# Shaping an antibody against a Leptospira WGR domain

A lysine on an exposed strand sits in the middle of this binding site, with the antibody's CDR-H3 loop gathered around it. It belongs to a WGR domain protein from Leptospira, possibly shown here as a single domain.

Target: MKHYLTFQDDKSDKFWQIEVSENSFTVTYGKTGTSGQTQIKTFDDKEICLKEAKKLLSEKLKKGYVETDPPISSTSSDSSKKKTQLPQKLLFLKQNQK

Starting antibody Fv: VH: QVQLVQSGAEVKKPGASVKVSCKASGYTFTSSQVQWVRQAPGQGLEWMGEITLINGKTEYTENFKDRVTMTRDTSTSTVYMELSSLRSEDTAVYYCARDPPGTSRLNYYAVWGQGTLVTVSS VL: DIQMTQSPSSLSASVGDRVTITCGASENIDDELNWYQQKPGKAPKLLIYGADKLEDGVPSRFSGSGSGTDFTLTISSLQPEDFATYYCQNAYDKPFTFGQGTKVEIK

Predicted structure:
Amino acid sequence: MKHYLTFQDDKSDKFWQIEVSENSFTVTYGKTGTSGQTQIKTFDDKEICLKEAKKLLSEKLKKGYVETDPPISSTSSDSSKKKTQLPQKLLFLKQNQK
Amino acid sequence: QVQLVQSGAEVKKPGASVKVSCKASGYTFTSSQVQWVRQAPGQGLEWMGEITLINGKTEYTENFKDRVTMTRDTSTSTVYMELSSLRSEDTAVYYCARDPPGTSRLNYYAVWGQGTLVTVSS
Amino acid sequence: DIQMTQSPSSLSASVGDRVTITCGASENIDDELNWYQQKPGKAPKLLIYGADKLEDGVPSRFSGSGSGTDFTLTISSLQPEDFATYYCQNAYDKPFTFGQGTKVEIK
């Protein structure tokens, strides 16, 4: 389970990401364009971890976060051509821009 | 029942170090983070930093990063905060705190140690 | 760092009064704000998390509201045991800074 969310209004431009691995989930969040902060929570088993991660994801969606594609960083560094990307279209960023 | 029990009060001279312990019970020790908060006499609460218990990763505020070391011992379910080069301004009650276990809630400090008074005087 | 500014710094009120304490954040912290009560010689006690959610075992006369930068703790009918200092805390971004506190005194 891995989800990347953004929130943007006239005062905020931020991201929130959750990734489940075994019995732990990792939340990464912060202002768009930064590496953000990371929190790890560990549970007694995988099923509990996944349930709590889905609950947290649902709460963020209800607050007006929207799921988007993560920024183009290590995974698509040379997808079709080299890139030094545009700011508003994830221009040449290794970090989130939305 | 989750509890955090801290070591007893300490009296130190300027330039010394102090190491405060915080022992956890009542749940899986490594499930979350522990942070440290201090309070000087008659003053408010000051967040010092935190340690992630599963991997030992630490984060400190700029005010303390050169003098504080947080560690954990998973075999004894104990977290330590060591503050070096003590000054009279470091006289305070030092608290450990954490979020509740078994929930997805983050950064909710529902569980607190009883506090450790550290007095720095010459 | 996010600065948290509480108002007032102290107040006196009678039993039964409605008490309101405000907390302002220097930047948007969504609803990631906690309220604590602290009595002399004791550790802080969590009252409200996520701006408006009541911690288990906390009396329902306590309530929180707000989002973004402006937050309020309300005690609907002040009781003698509510004599304490109250702190807000940024729970959005590290460092998780506290307000300077509001001391509530019973007349």

All structures and outcomes here are computed, not measured: each effect on binding reflects a computational interface score rather than an experiment. Numbering is sequential along each chain.

The central lysine is target K41. Heavy-chain D99 forms a salt bridge with it, while the backbone of heavy-chain P100, T103 and R105 hydrogen-bonds to it. Nearby, acidic CDR-L1 residues face target K14, K60 and K63. Each round modifies the parent sequence, the best design up to that point.

## Round 1: heavy-chain S104Y

With heavy-chain S104Y, the design ranks better. The CDR-H3 serine packs against target F25 and E52. Tyrosine keeps that packing and the backbone hydrogen bond to E52, extends along the helix to K55, L56 and E59, and trades a side-chain hydrogen bond to E52 for one to E59. A ring with a polar tip probably suits this partly greasy, partly charged patch. S104Y joins the parent sequence.

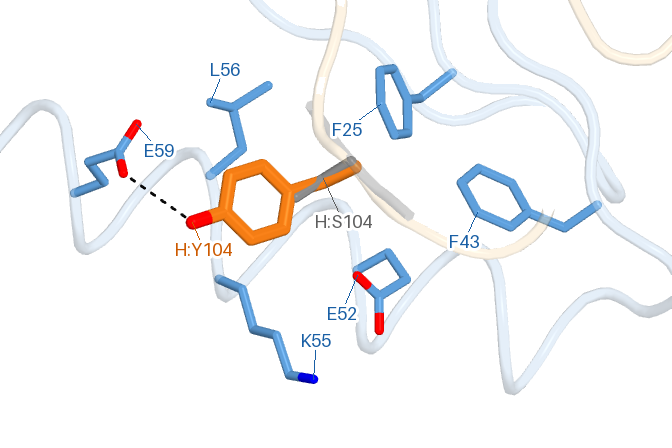
Heavy-chain S104Y beside target F25, E52, L56 and E59, with the old side chain gray, the new one orange and target residues blue. Each close-up shows one of several predicted models, with close polar atoms joined by dashes; only those that persist from model to model count as bonds in the text.

## Round 2: heavy-chain S32R + T103F

Heavy-chain S32R + T103F is predicted to diminish binding sharply. In the parent, S32 grazes target I40 and K41, and the T103 backbone bonds to K41. The variant has no reliable binding pose. Either bulky replacement could crowd this area.

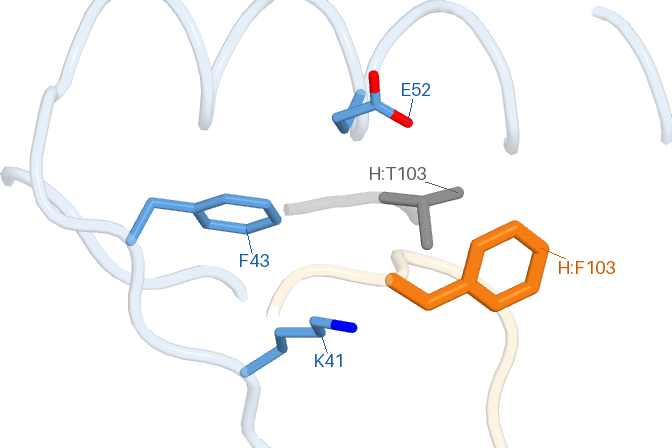
Heavy-chain T103F with target K41, F43 and E52.

## Round 3: heavy-chain Y104K + light-chain K94R

Heavy-chain Y104K + light-chain K94R is inferior by the score. Lysine only brushes target L56 and E59, and heavy-chain T103 and R105 lose their backbone bonds to K41. The CDR-L3 arginine stays against target Q37. Losing the ring is a plausible cause, though the substitutions are not separated here.

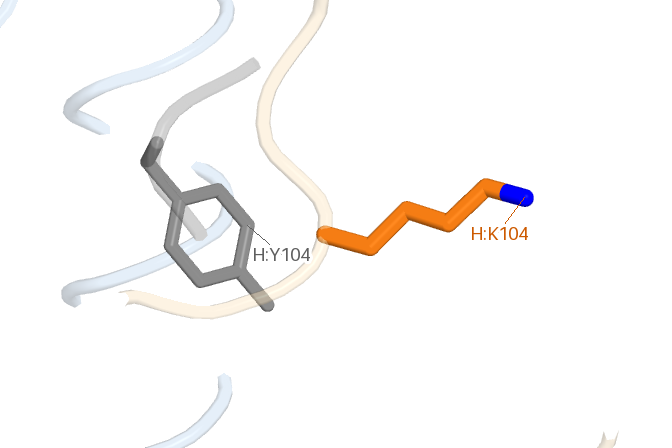
Heavy-chain Y104K, with the old binder laid onto the new pose and no target residue close enough to draw.

## Round 4: heavy-chain Y104K + light-chain F96Y

The modelled interface deteriorates badly with heavy-chain Y104K + light-chain F96Y. The new light-chain tyrosine turns marginal contact with target Y29 and Q39 into hydrogen bonds. However, heavy-chain K104 makes no lasting contact, and heavy-chain T28 and T103 lose their bonds to target D44 and K41. Added hydrogen bonds do not rescue this pair.

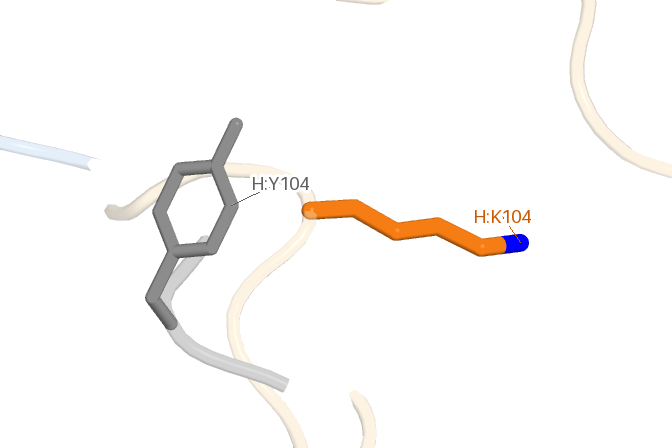
Heavy-chain Y104K, with the old binder overlaid on the new pose and no target residue within drawing range.

## Round 5: light-chain K94R

Light-chain K94R alone ranks about the same as the parent and is not kept. Arginine preserves lysine's contacts with target Q37 and adds hydrogen bonds to Q37 and the T38 backbone. Heavy-chain D99 loses its salt bridge to K41, perhaps offsetting the gain. This points to Y104K as the likelier problem in round 3.

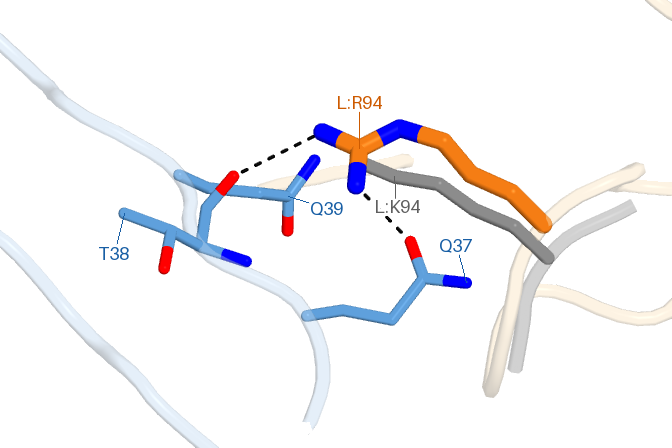
Light-chain K94R with target Q37, T38 and Q39.

## Round 6: heavy-chain G102P

Heavy-chain G102P is expected to reduce affinity greatly. Glycine has little contact with target F43 and E52, yet with proline no convincing pose emerges. Proline's restricted backbone may be incompatible with the shape CDR-H3 takes here.

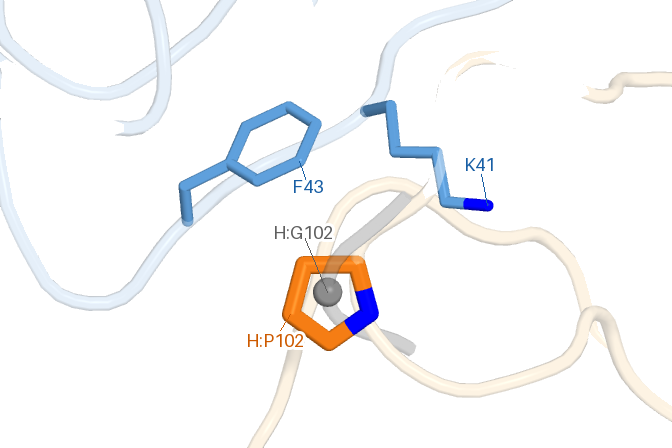
Heavy-chain G102P laid onto the parent's pose, near target K41 and F43.

## Round 7: heavy-chain T103Y + R105D

Heavy-chain T103Y + R105D ranks far worse. Both positions lose their backbone bonds to target K41 and the antibody docks differently, with the aspartate pairing with target K60 and the tyrosine skimming Q39. Added bulk, reversed charge or both could be responsible.

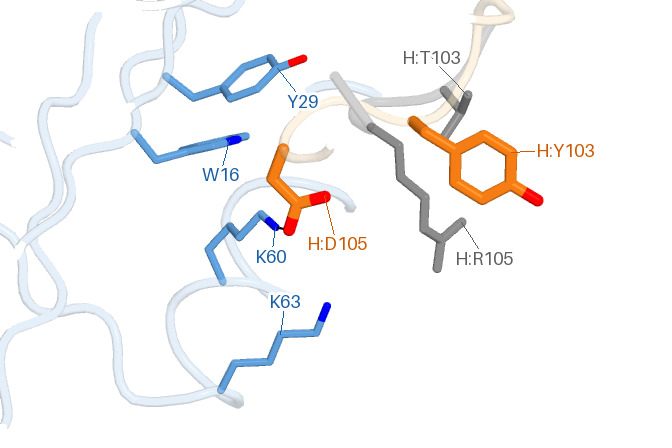
Heavy-chain T103Y + R105D with target W16, Y29, K60 and K63, the old binder laid onto the new pose.

## Round 8: heavy-chain S31T + light-chain D30Y

Heavy-chain S31T + light-chain D30Y is predicted to diminish binding. Threonine retains the backbone bond to target T42 but not serine's packing. Tyrosine packs against target S12 and K14 and hydrogen-bonds to S12, giving up aspartate's salt bridge to K14. Removing an acid beside lysines may be costly, but either substitution could contribute.

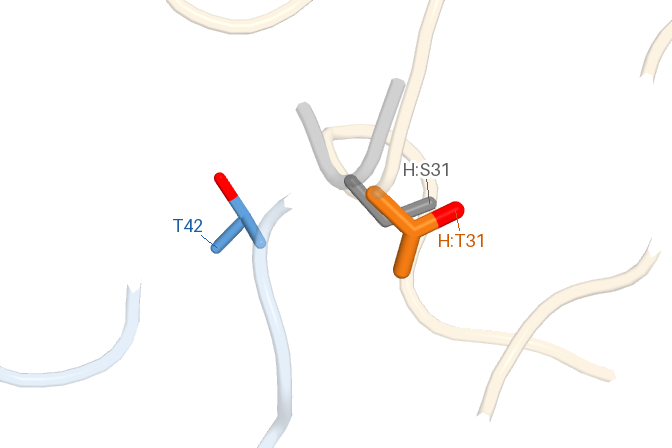
Heavy-chain S31T beside target T42.

## Round 9: heavy-chain Y104A

Heavy-chain Y104A proves inferior by the score. Alanine still touches target F25, E52 and L56 but cannot reach K55 or E59, and the heavy-chain D99 salt bridge to K41 disappears. Tyrosine's reach along the helix appears to matter.

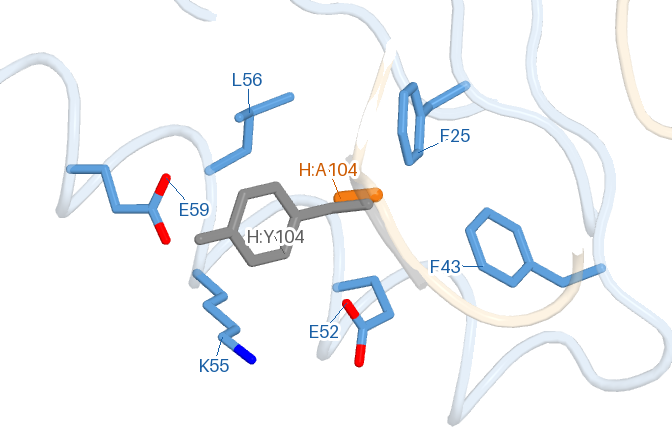
Heavy-chain Y104A with target F25, E52, K55, L56 and E59.

## Round 10: heavy-chain N107D

After heavy-chain N107D, the modelled interface deteriorates severely. Asparagine hydrogen-bonds to target Q39, whereas aspartate leaves the complex without a dependable pose. The side chains are similar in size, so the added charge or the lost hydrogen-bond donor is the likely cause.

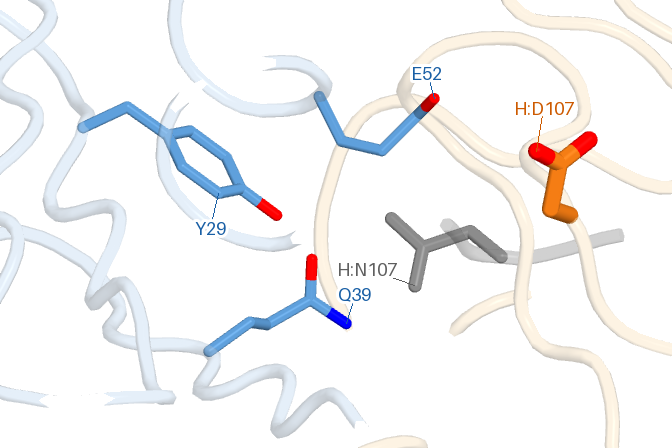
Heavy-chain N107D placed on the parent's pose, with target Y29, Q39 and E52.

## Round 11: heavy-chain T103D + light-chain Y92W

Heavy-chain T103D + light-chain Y92W is far inferior by the score. Aspartate loses threonine's backbone bond to target K41 and finds no stable partner. Tryptophan replaces tyrosine's hydrogen bond to target K14 with packing on K14 and G30. The pose shifts, breaking bonds from heavy-chain T28, D99 and Y104, and neither substitution can be singled out.

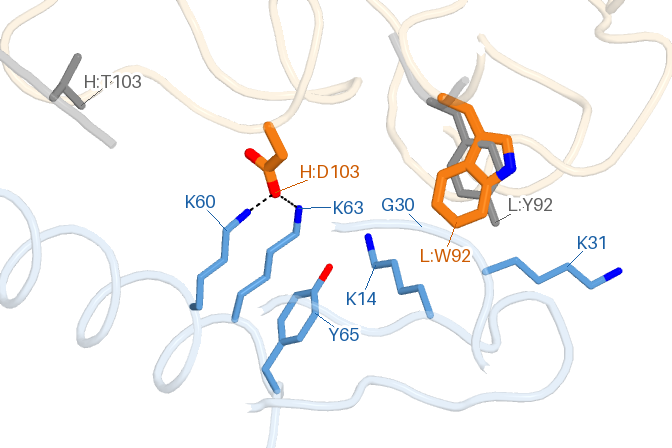
Light-chain Y92W + heavy-chain T103D with target K14, G30, K60 and K63, the old binder laid onto the new pose.

## Round 12: heavy-chain D99F

A large drop in affinity is expected from heavy-chain D99F. It replaces the salt-bridge partner of target K41 with an uncharged ring, and no trustworthy pose remains. Other variants lose this bridge and still dock, so the ring's bulk may also disturb CDR-H3.

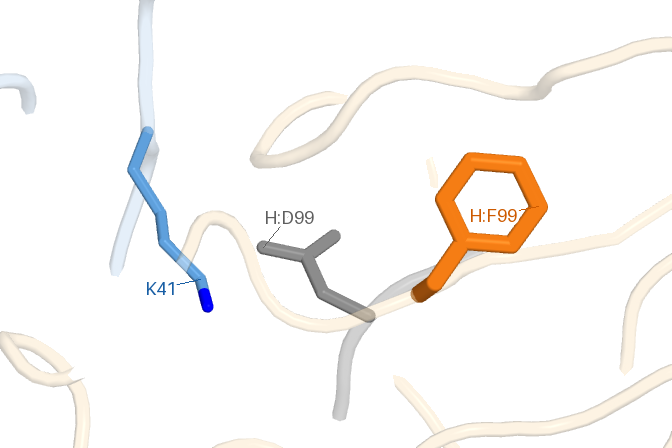
Heavy-chain D99F laid onto the parent's pose beside target K41.

## Round 13: heavy-chain T103A

Heavy-chain T103A ranks worse. The backbone bond to target K41 survives, although heavy-chain Y104 stops packing against E59. Threonine's branched side chain may help position its neighbor.

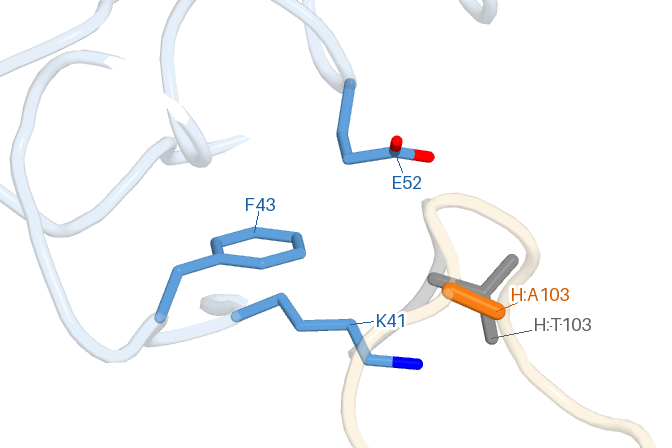
Heavy-chain T103A with target K41, F43 and E52.

## Round 14: heavy-chain G102S

Heavy-chain G102S is predicted to diminish binding. Like glycine, serine hardly meets target F43 and E52, and light-chain N28 even gains a hydrogen bond to target S12. The contacts do not explain the decline, but together with the proline result it suggests a need for glycine's backbone freedom.

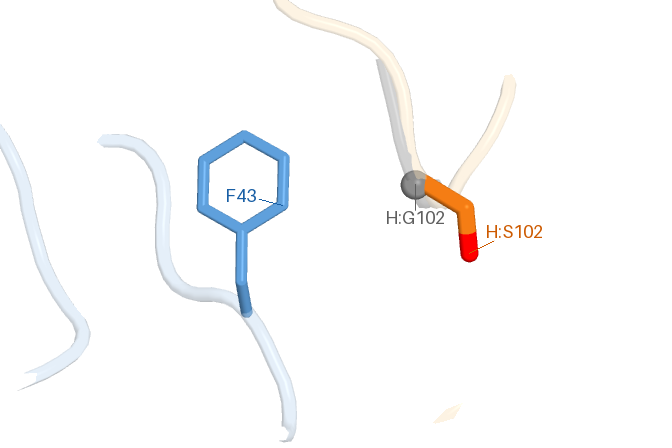
Heavy-chain G102S near target F43.

## Round 15: heavy-chain Y104S + light-chain K94Q

With heavy-chain Y104S + light-chain K94Q, the modelled interface deteriorates. Glutamine keeps lysine's contacts with target Q37. Serine regains its side-chain bond to target E52 but gives up K55 and E59. Since this undoes round 1, the missing tyrosine probably accounts for the loss.

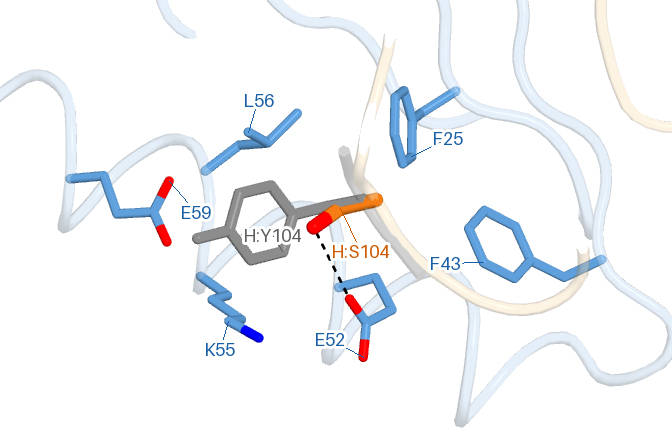
Heavy-chain Y104S with target F25, E52, K55, L56 and E59.

## Round 16: light-chain D30E + K94R

Light-chain D30E + K94R is expected to enhance affinity. Aspartate pairs only with target K14, while the longer glutamate also bridges to K60 and K63, and both packs against and hydrogen-bonds to Y65. Arginine bonds to target Q37 and the T38 backbone. Because K94R alone was neutral, glutamate's reach is the likelier explanation, though the two may cooperate. Both enter the parent sequence.

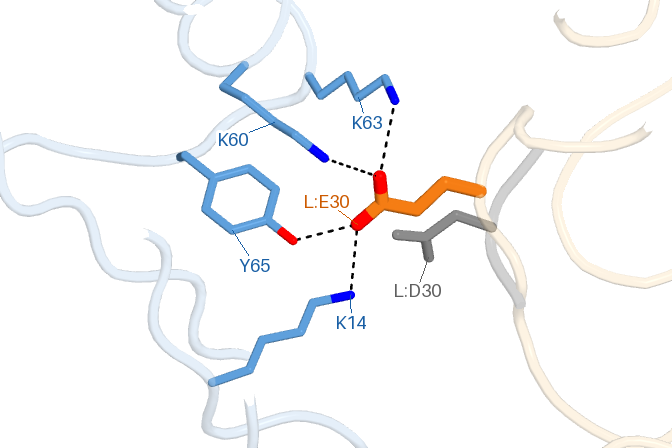
Light-chain D30E among target K14, K60, K63 and Y65.

## Round 17: light-chain D93E

Light-chain D93E is superior by the score and is kept. The parent's aspartate packs against target Y29 and hydrogen-bonds to it, whereas glutamate only grazes Y29 and Q37. Neighboring light-chain R94 now bonds to Q37 through its backbone instead of its side chain. These contacts offer no clear reason for the gain.

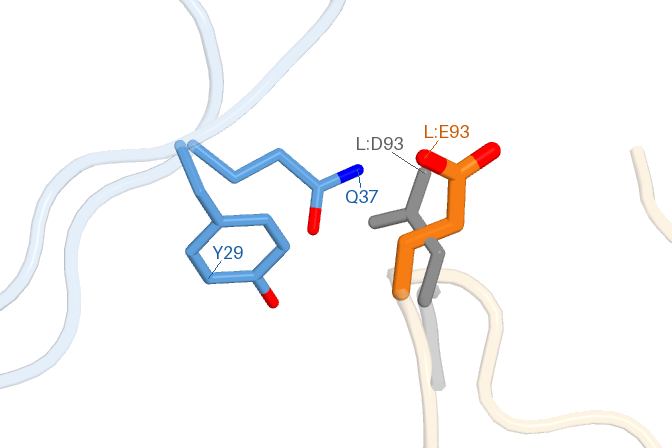
Light-chain D93E with target Y29 and Q37.

## The resulting design

The best design carries heavy-chain S104Y and light-chain D30E + D93E + K94R. It ranks far better than the start, and its interface is predicted with confidence.

Final sequence: VH: QVQLVQSGAEVKKPGASVKVSCKASGYTFTSSQVQWVRQAPGQGLEWMGEITLINGKTEYTENFKDRVTMTRDTSTSTVYMELSSLRSEDTAVYYCARDPPGTYRLNYYAVWGQGTLVTVSS VL: DIQMTQSPSSLSASVGDRVTITCGASENIEDELNWYQQKPGKAPKLLIYGADKLEDGVPSRFSGSGSGTDFTLTISSLQPEDFATYYCQNAYERPFTFGQGTKVEIK

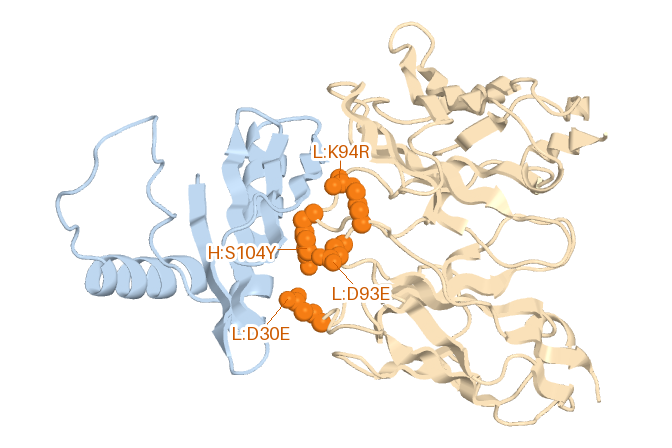
The whole final complex, with the target pale blue, the binder pale orange and side chains that differ from the start as orange spheres.

## What this target wants

Around target K41 and Q39, the predictions favor preserving heavy-chain CDR-H3: acidic D99, flexible G102, T103 and a neutral amide at N107, with the backbone bonded to K41. Against target F25 and the E52 to E59 stretch of helix, they favor a large aromatic with a polar tip, heavy-chain Y104, over serine, alanine or lysine.

The target's K14, K60 and K63 cluster appears to suit a long acid at light-chain position 30, supported by acidic light-chain D31 and E32. Light-chain 94 accepts lysine or arginine against target Q37, and glutamate is preferred at light-chain 93 for unclear reasons.

The predictions argue against proline at heavy-chain 102, a ring at 99 and an acid at 107. Bulky or acidic residues at heavy-chain 103 and charge reversal at 105 also look risky, although they were tried only in pairs.